# Swaps in a minibinder against an Anaerolineae response regulator

The target was a response regulator transcription factor from an Anaerolineae bacterium, possibly just one domain of the full protein. Its site was a mostly helical surface with adjoining loops, mixing nonpolar and polar side chains.

Target sequence: MSKVRVILADNESQVRQALHILLDHEMNMLVVGEASDAESLVEQTQISLPDLVLLDWELPGLSPTDPLSTLRSTCPNLQVIALSDWPGGQRQAIKAGANAFVSKVDSPERLLNALHAMDTKIKNS

Starting binder sequence: QEELKAEIEALLKLLEDNGGDFVDFFLSEFKKLYKKYGSTEDFKEAFSGDKWTAKILVAILERLKEKQ

In silico complex, binder last:
């Protein structure tokens, strides 16, 4: 069974590296690209055709009103977990089309739970 | 605690420079640093406890301990 293919989109390299370790070791997911801004994320999505993006909701260059449409023009079924240190941003992220929201101020177990649910969802589709 | 943080940052730099095939080496060295500094609490204290990166790395260590 093939691994879920993930792009990591966050402007902080240490965050991306920690997430890379977590995805590879704990979730058996494959990191296929990384992006530090919205332009690079669009490019990486076009190159890698991922199943999932872990997306820092404050990623530099994201559209404030329609952040996911360009990505989904390339990958219509792309799953997005929005990450933010603004816990109050969940409603806006889901309304904008994110499939899940995880607060960076909460326990990483919430991220692991969201990743597990996403792995099941993608592999059953 | 500043020594632990500096060593972890050096390992993360090596991972950045050498790519994803370095993950197993990173985990091996990371476990050695954890054992050297003796507790999860010392580890959390070294990272100030609030950084997302630190919280992720502590969670990885705790899950490795559960698998042992």
């Amino acid at each position: 069974m093939s691994k879920v293919r993930v792009i990591l989109a966050d402007n902080e390299s240490q965050v991306r590296q920690a997430l890379h370790i977590l995805l590879d070791h704990e979730m058996n997911m494959l990191v296929v690209g990384e992006a530090s801004d919205a332009e690079s994320l669009v490019e990486q999505t076009q190159i890698s055709l991922p199943d999932l993006v872990l997306l820092d909701w404050e990623l530099p260059g994201l559209s404030p009103t329609d952040p996911l449409s360009t990505l989904r023009s390339t990958c219509p079924n792309l799953q997005v977990i929005a990450l933010s240190d603004w816990p109050g941003g969940q409603r806006q992220a889901i309304k904008a089309g994110a499939n899940a929201f995880v607060s960076k101020v909460d326990s990483p177990e919430r991220l692991l739970n969201a990743l597990h649910a996403m792995d099941t969802k993608i592999k059953n589709s | 605690q500043e020594e632990l943080k500096a060593e972890i940052e050096a390992l993360l730099k090596l991972l950045e420079d050498n790519g994803g095939d370095f993950v197993d080496f990173f985990l091996s060295e990371f476990k050695k640093l954890y054992k050297k500094y003796g507790s999860t609490e010392d580890f959390k204290e070294a990272f100030s406890g609030d950084k997302w990166t630190a919280k992720i790395l502590v969670a990885i260590l705790e899950r490795l301990k559960e698998k042992q």

All structures and outcomes here came from computational prediction and assessment of the interface, not from measurement. The starting design, a three-helix minibinder of 68 residues, had no reliable placement on the target. A script chose the swaps, and each candidate was compared with the parent, the best design up to that point.

## Candidate 1: F25K and T53A

With F25K and T53A made, predicted recognition of the target improved, and this candidate became the parent. The binder now had a defined pose, with A53 of helix 3 resting against target Q14 and V15. K25, in helix 2, made no lasting contact. A small alanine may have let helix 3 sit closer, although neither swap was tested alone.

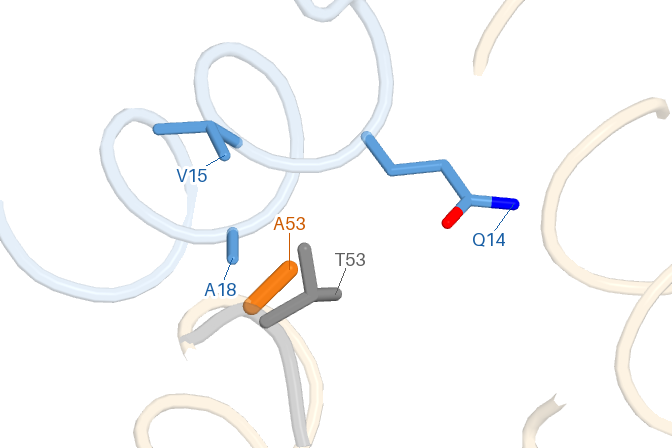
T53A near target Q14, V15 and A18, with the old side chain gray, the new one orange and target residues blue. Dashes in these pictures mark polar contacts in a single prediction; the discussion ignores those that don't recur across predictions.

## Candidate 2: L27D, D50S and K55R

Predicted affinity following L27D, D50S and K55R turned out lower, so the parent stayed. Binder L27 had lain against target I21 and H25, and K55 against P108. Binder D50 had met target E12 and V15 and formed a backbone hydrogen bond with Q14. The candidate had no dependable pose, perhaps because aspartate put a charge beside the target's nonpolar I21.

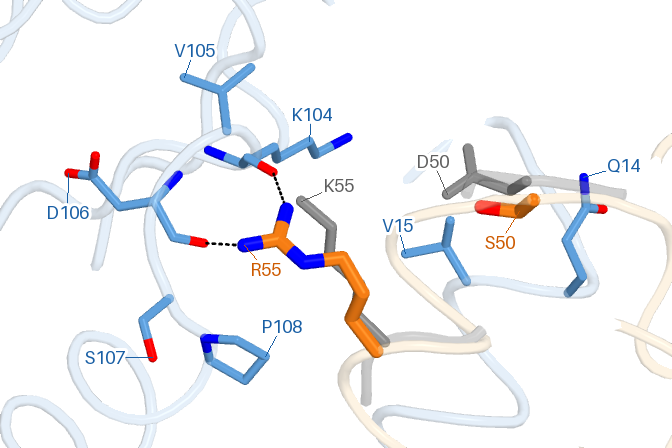
K55R and D50S with target Q14, V15 and the stretch from K104 to P108.

## Candidate 3: E16R, F47M and G49E

E16R, F47M and G49E, applied to the parent, yielded a much looser predicted binder, which was dropped. Binder F47 had leaned on target Q14, while G49 only grazed Q14 and E16 grazed Q17. The model could no longer place the binder. Losing the aromatic ring or crowding the glycine position may have mattered, but such light contacts did not explain so large a loss.

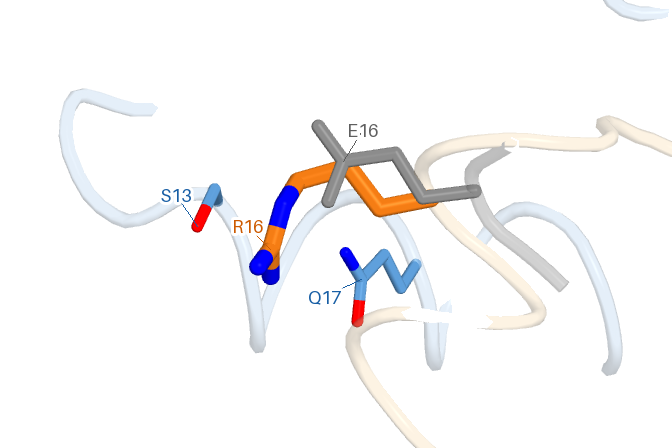
E16R beside target S13 and Q17.

## Candidate 4: E16M, D50E and L57T

For predicted binding, E16M, D50E and L57T were strongly detrimental, and the parent was kept. In helix 3, L57 had covered target A18, and D50 had sat by E12, Q14 and V15. Binder E16 had only skimmed target Q17. No convincing pose remained. Threonine, shorter and more polar than leucine, plausibly made a poor cover for A18.

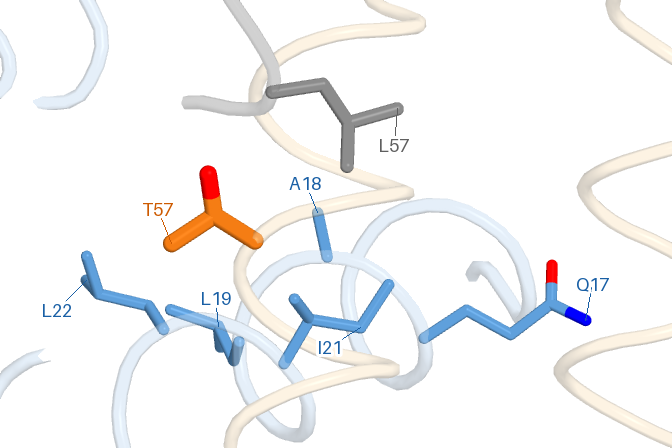
L57T, overlaid on the parent's pose, with target Q17, A18, L19, I21 and L22.

## Candidate 5: L27E, D50N and L57N

Modelled binding with L27E, D50N and L57N worsened, and the swaps were discarded. Polar side chains replaced the binder leucines that had met target I21, H25 and A18, while position 50 lost its charge near target E12. The pose became uncertain. Any relief of repulsion between the acids was apparently too little to offset the lost nonpolar surface.

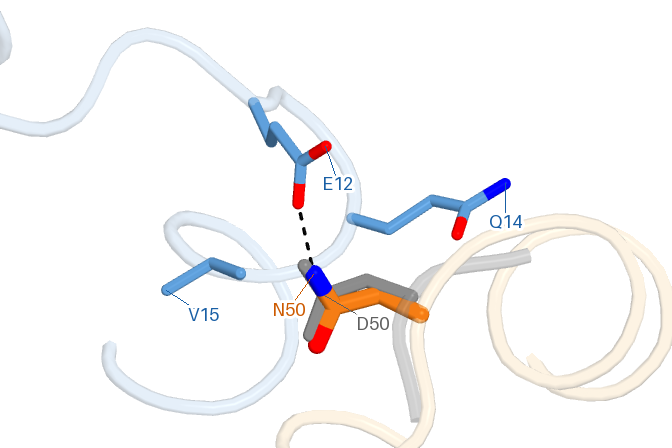
D50N with target E12, Q14 and V15.

## Candidate 6: I56Y and A59Y

The I56Y and A59Y variant's predicted engagement with the target faded sharply, leaving the parent in place. Binder I56 had nestled among target A18, L19, L22 and P108, and A59 had also touched P108. With both tyrosines, no credible pose formed. The enclosed, nonpolar surroundings of position 56 looked ill suited to a large ring with a hydroxyl, though the swaps could not be separated.

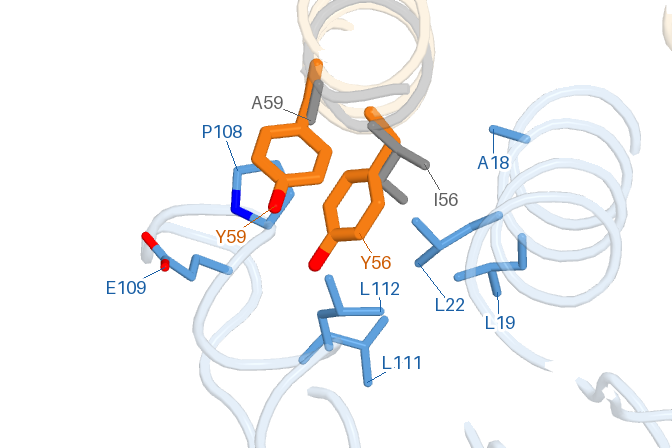
I56Y and A59Y among target A18, L19, L22, P108, E109, L111 and L112.

## Candidate 7: W52Q, I56L and R63K

With W52Q, I56L and R63K made, predicted recognition deteriorated greatly, and the parent stood. Binder W52 had spanned target V15, L19, L83, K104 and L111. Binder R63 had lain along target E26 and L112, forming salt bridges with E26 and E109. The binder lost its defined placement. Leucine branches differently from isoleucine in the pocket at 56, and lysine lacks arginine's broad hydrogen-bonding head, so even the conservative swaps could have contributed.

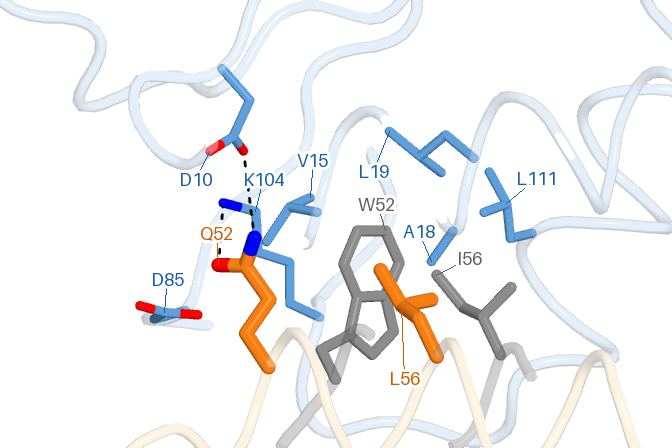
W52Q and I56L near target V15, A18, L19, K104 and L111.

## Candidate 8: W52E, A53E and K55L

Computed affinity following W52E, A53E and K55L turned out far lower, and none was retained. Glutamates replaced the tryptophan and alanine that had both touched target V15, and leucine replaced the lysine beside target P108. No trustworthy pose was found. Added negative charge on a nonpolar patch, not far from the target's acidic E12, was a plausible cause.

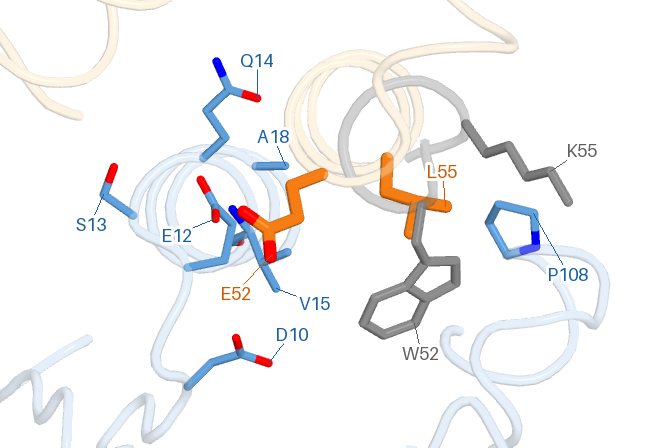
W52E and K55L, overlaid on the parent's pose, with target D10, E12, Q14, V15 and P108.

## Candidate 9: E16L, L57V and K67A

E16L, L57V and K67A gave a far looser binder in the prediction, so the parent continued. Binder E16 had been marginal at target Q17, but L57 had covered A18 and K67 had formed a salt bridge with E26. The candidate did not settle on the site. Alanine could not supply that charge pair, and valine may have been too short to replace leucine.

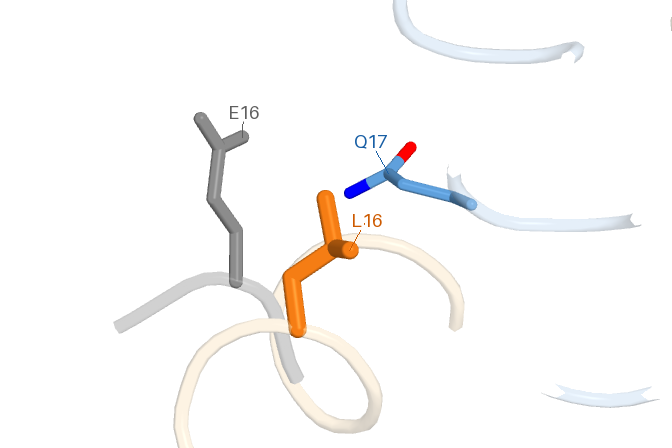
E16L, overlaid on the parent's pose, beside target Q17.

## Candidate 10: L12I and L15Y

For expected binding, L12I and L15Y were detrimental, and both were set aside. In the binder's helix 1, L12 had made a backbone hydrogen bond with target Q17, and L15 had touched target I21. The placement became unreliable. A beta-branched isoleucine and a bulkier tyrosine may have shifted this helix, but the contacts gave no clear answer.

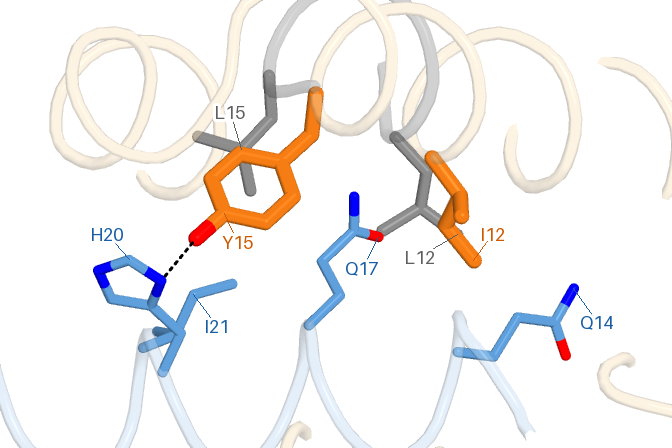
L15Y and L12I with target Q14, Q17, H20 and I21.

## Candidate 11: T40D, D42S and W52T

Predicted binding with T40D, D42S and W52T worsened greatly, and the parent was unchanged. Binder T40 and D42 lay in a loop with no persistent target contact, whereas W52 had reached across target V15, L19, L83, K104 and L111. The pose dissolved. This parent may have depended on the tryptophan's broad surface, although the loop swaps could also have disturbed the fold.

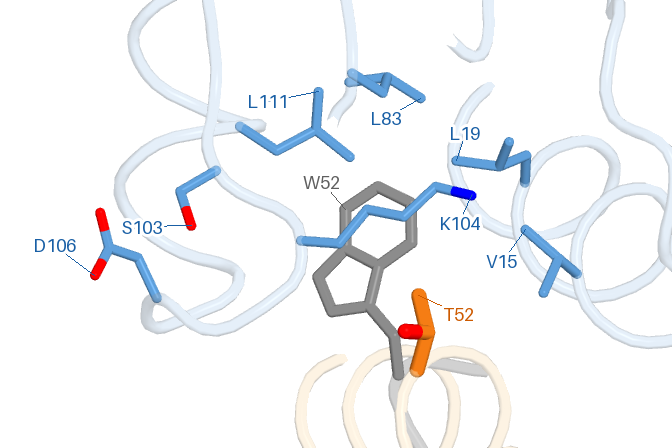
W52T with target V15, L19, L83, K104 and L111.

## Candidate 12: F22L, D50Y and I60T

The F22L, D50Y and I60T variant's modelled engagement intensified markedly, and it became the parent. Binder F22 had made no consistent contact, but leucine there reached target I21 and H25. Y50 rested on target Q14, giving up the aspartate's backbone hydrogen bond and its contacts with E12 and V15. T60 kept the isoleucine's contact with target L22 but released I21.

Elsewhere, binder F26 moved from target I21 to Q14, binder K25 met Q17, and E29 hydrogen-bonded to Q17. Binder L15 and V23 lost their contacts with target I21 and H25, respectively. The pattern suggested a reseating of helix 2, for which no single swap could be credited.

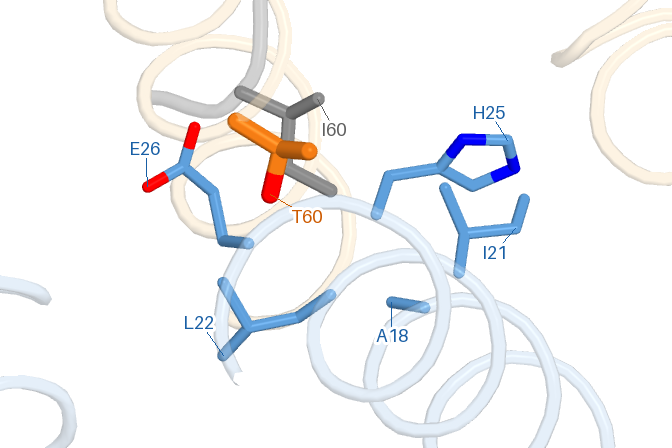
I60T with target A18, I21, L22, H25 and E26.

## Candidate 13: A59V and T60S

With A59V and T60S made, predicted recognition deteriorated steeply, and the parent was retained. Binder A59 had touched target P108, and T60 had touched target L22. The model lost confidence in the placement. Serine lacks the methyl group that threonine and isoleucine could both offer that leucine, and valine's branching close to the backbone may have strained helix 3.

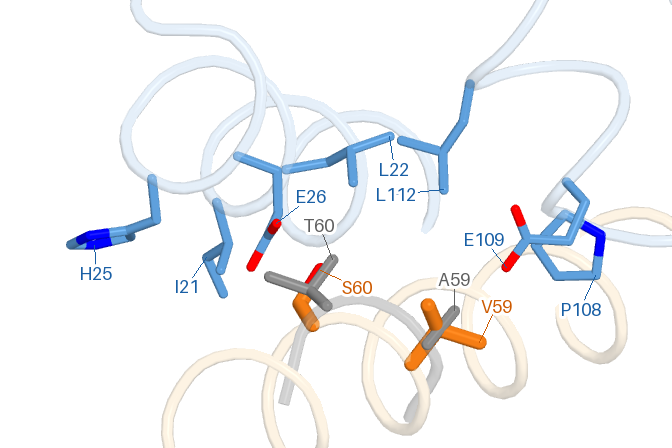
T60S and A59V near target L22, H25, E26, P108, E109 and L112.

## Candidate 14: I8M, Y50H and W52K

Predicted affinity following I8M, Y50H and W52K turned out much lower, and the candidate was dropped. Binder I8 had no regular target contact, Y50 had lain on target Q14, and W52 had met V15, L83, K104 and L111. No clear pose survived. Lysine at 52 may have been repelled by target K104, while histidine offered Q14 a smaller ring.

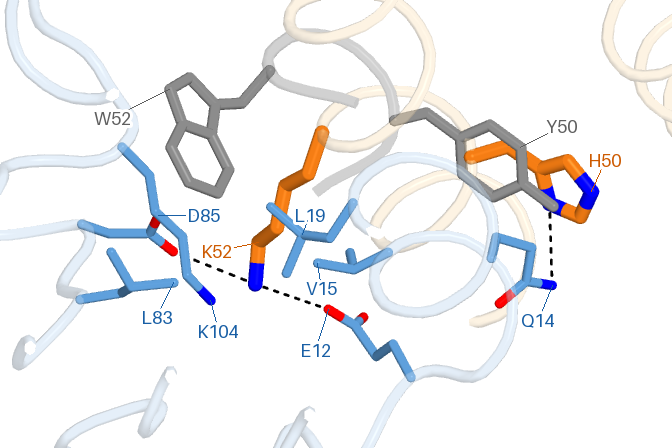
W52K and Y50H with target E12, Q14, V15, L83 and K104.

## Candidate 15: L33Y, W52T and A59Y

L33Y, W52T and A59Y together yielded a tighter predicted binder, which became the parent. Position 33 in helix 2 stayed off the interface. T52 held only the tryptophan's contact with target K104, but Y59 extended beyond P108 to target E109 and L112. Binder I56 regained target L19, and K55 traded P108 for a hydrogen bond to the backbone of target V105. At target Q17, binder F26 made contact while K25 lost its contact and E29 its hydrogen bond.

W52T and A59Y had each appeared in a weaker candidate, so their effects evidently depended on context. The larger ring at 59 may have compensated for the smaller residue at 52.

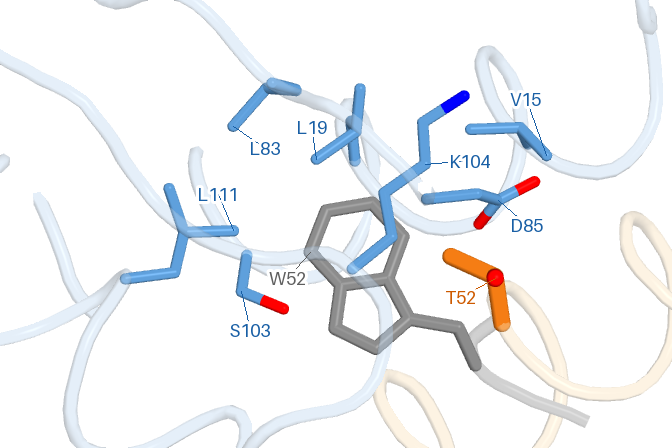
W52T with target V15, L19, L83, D85, K104 and L111.

## Candidate 16: E29W, S48Q and L57F

For computed binding, E29W, S48Q and L57F were strongly detrimental, and the parent stayed. The binder kept a pose, but F57 touched only target I21, where leucine had also covered A18. W29 lost the glutamate's faint contact with target Q17, and Q48 brushed D85 but no longer E12. Binder L22 released target H25 and F26 released Q17, although K55 gained a hydrogen bond to the backbone of target K104. The phenyl ring may have been too bulky to sit over A18.

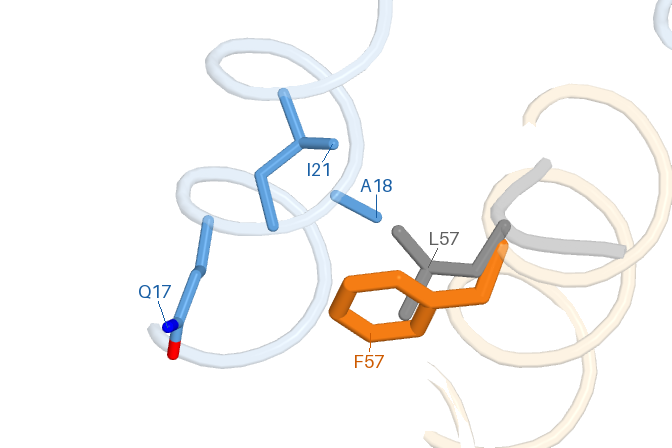
L57F with target Q17, A18 and I21.

## Candidate 17: E29A, I56Y and K67E

Predicted binding with E29A, I56Y and K67E worsened severely, and the swaps were rejected. Binder E29 had only skirted target Q17, but I56 had filled the pocket of A18, L19, L22 and P108. K67 had paired with target E26 and hydrogen-bonded to the backbone of H25. No secure pose remained. Tyrosine may again have overfilled the pocket, and glutamate would be expected to repel E26.

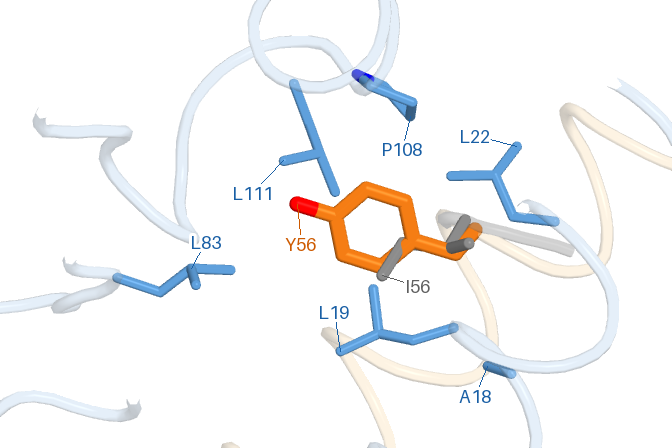
I56Y among target A18, L19, L22, L83, P108 and L111.

## The overall best design

Candidate 15 was the best, with a confidently modelled interface and far better predicted binding than the start. It carried F22L, F25K, L33Y, D50Y, W52T, T53A, A59Y and I60T.

Final sequence: QEELKAEIEALLKLLEDNGGDLVDKFLSEFKKYYKKYGSTEDFKEAFSGYKTAAKILVYTLERLKEKQ

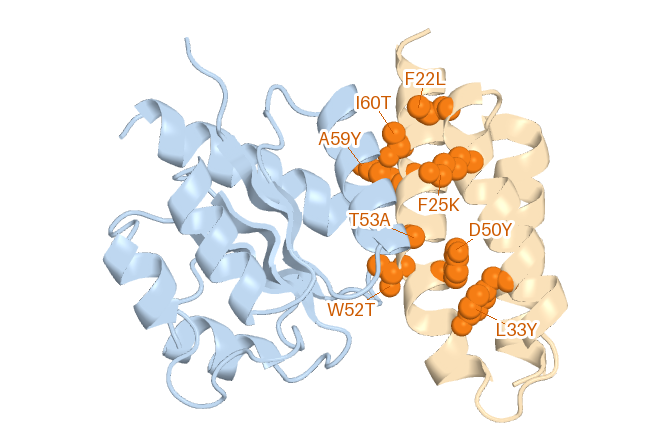
The final complex, with the target pale blue, the binder pale orange and side chains that differ from the start as orange spheres.

## What this target wants from a binder

The predictions favored an interface carried by helix 3, with I56 among target A18, L19, L22 and P108, and L57 over A18 and I21. Around that aliphatic center, they favored a small A53 and an aromatic Y50 at target Q14, T60 against target L22, and Y59 across P108, E109 and L112. Position 52 accepted threonine in the design carrying Y59, beside K55 and its bond to the target's V105 backbone.

Positively charged R63 and K67 suited target E26, with binder L64 against H25. From helix 2, binder L22 covered target I21 and H25, and F26 covered Q14 and Q17.

The predictions disfavored tyrosine at 56, shorter, polar or aromatic replacements at 57, charge at 52 or 53, serine at 60 and loss of the positive charge at 67. Because every swap came with others, these preferences remained inferences from combinations.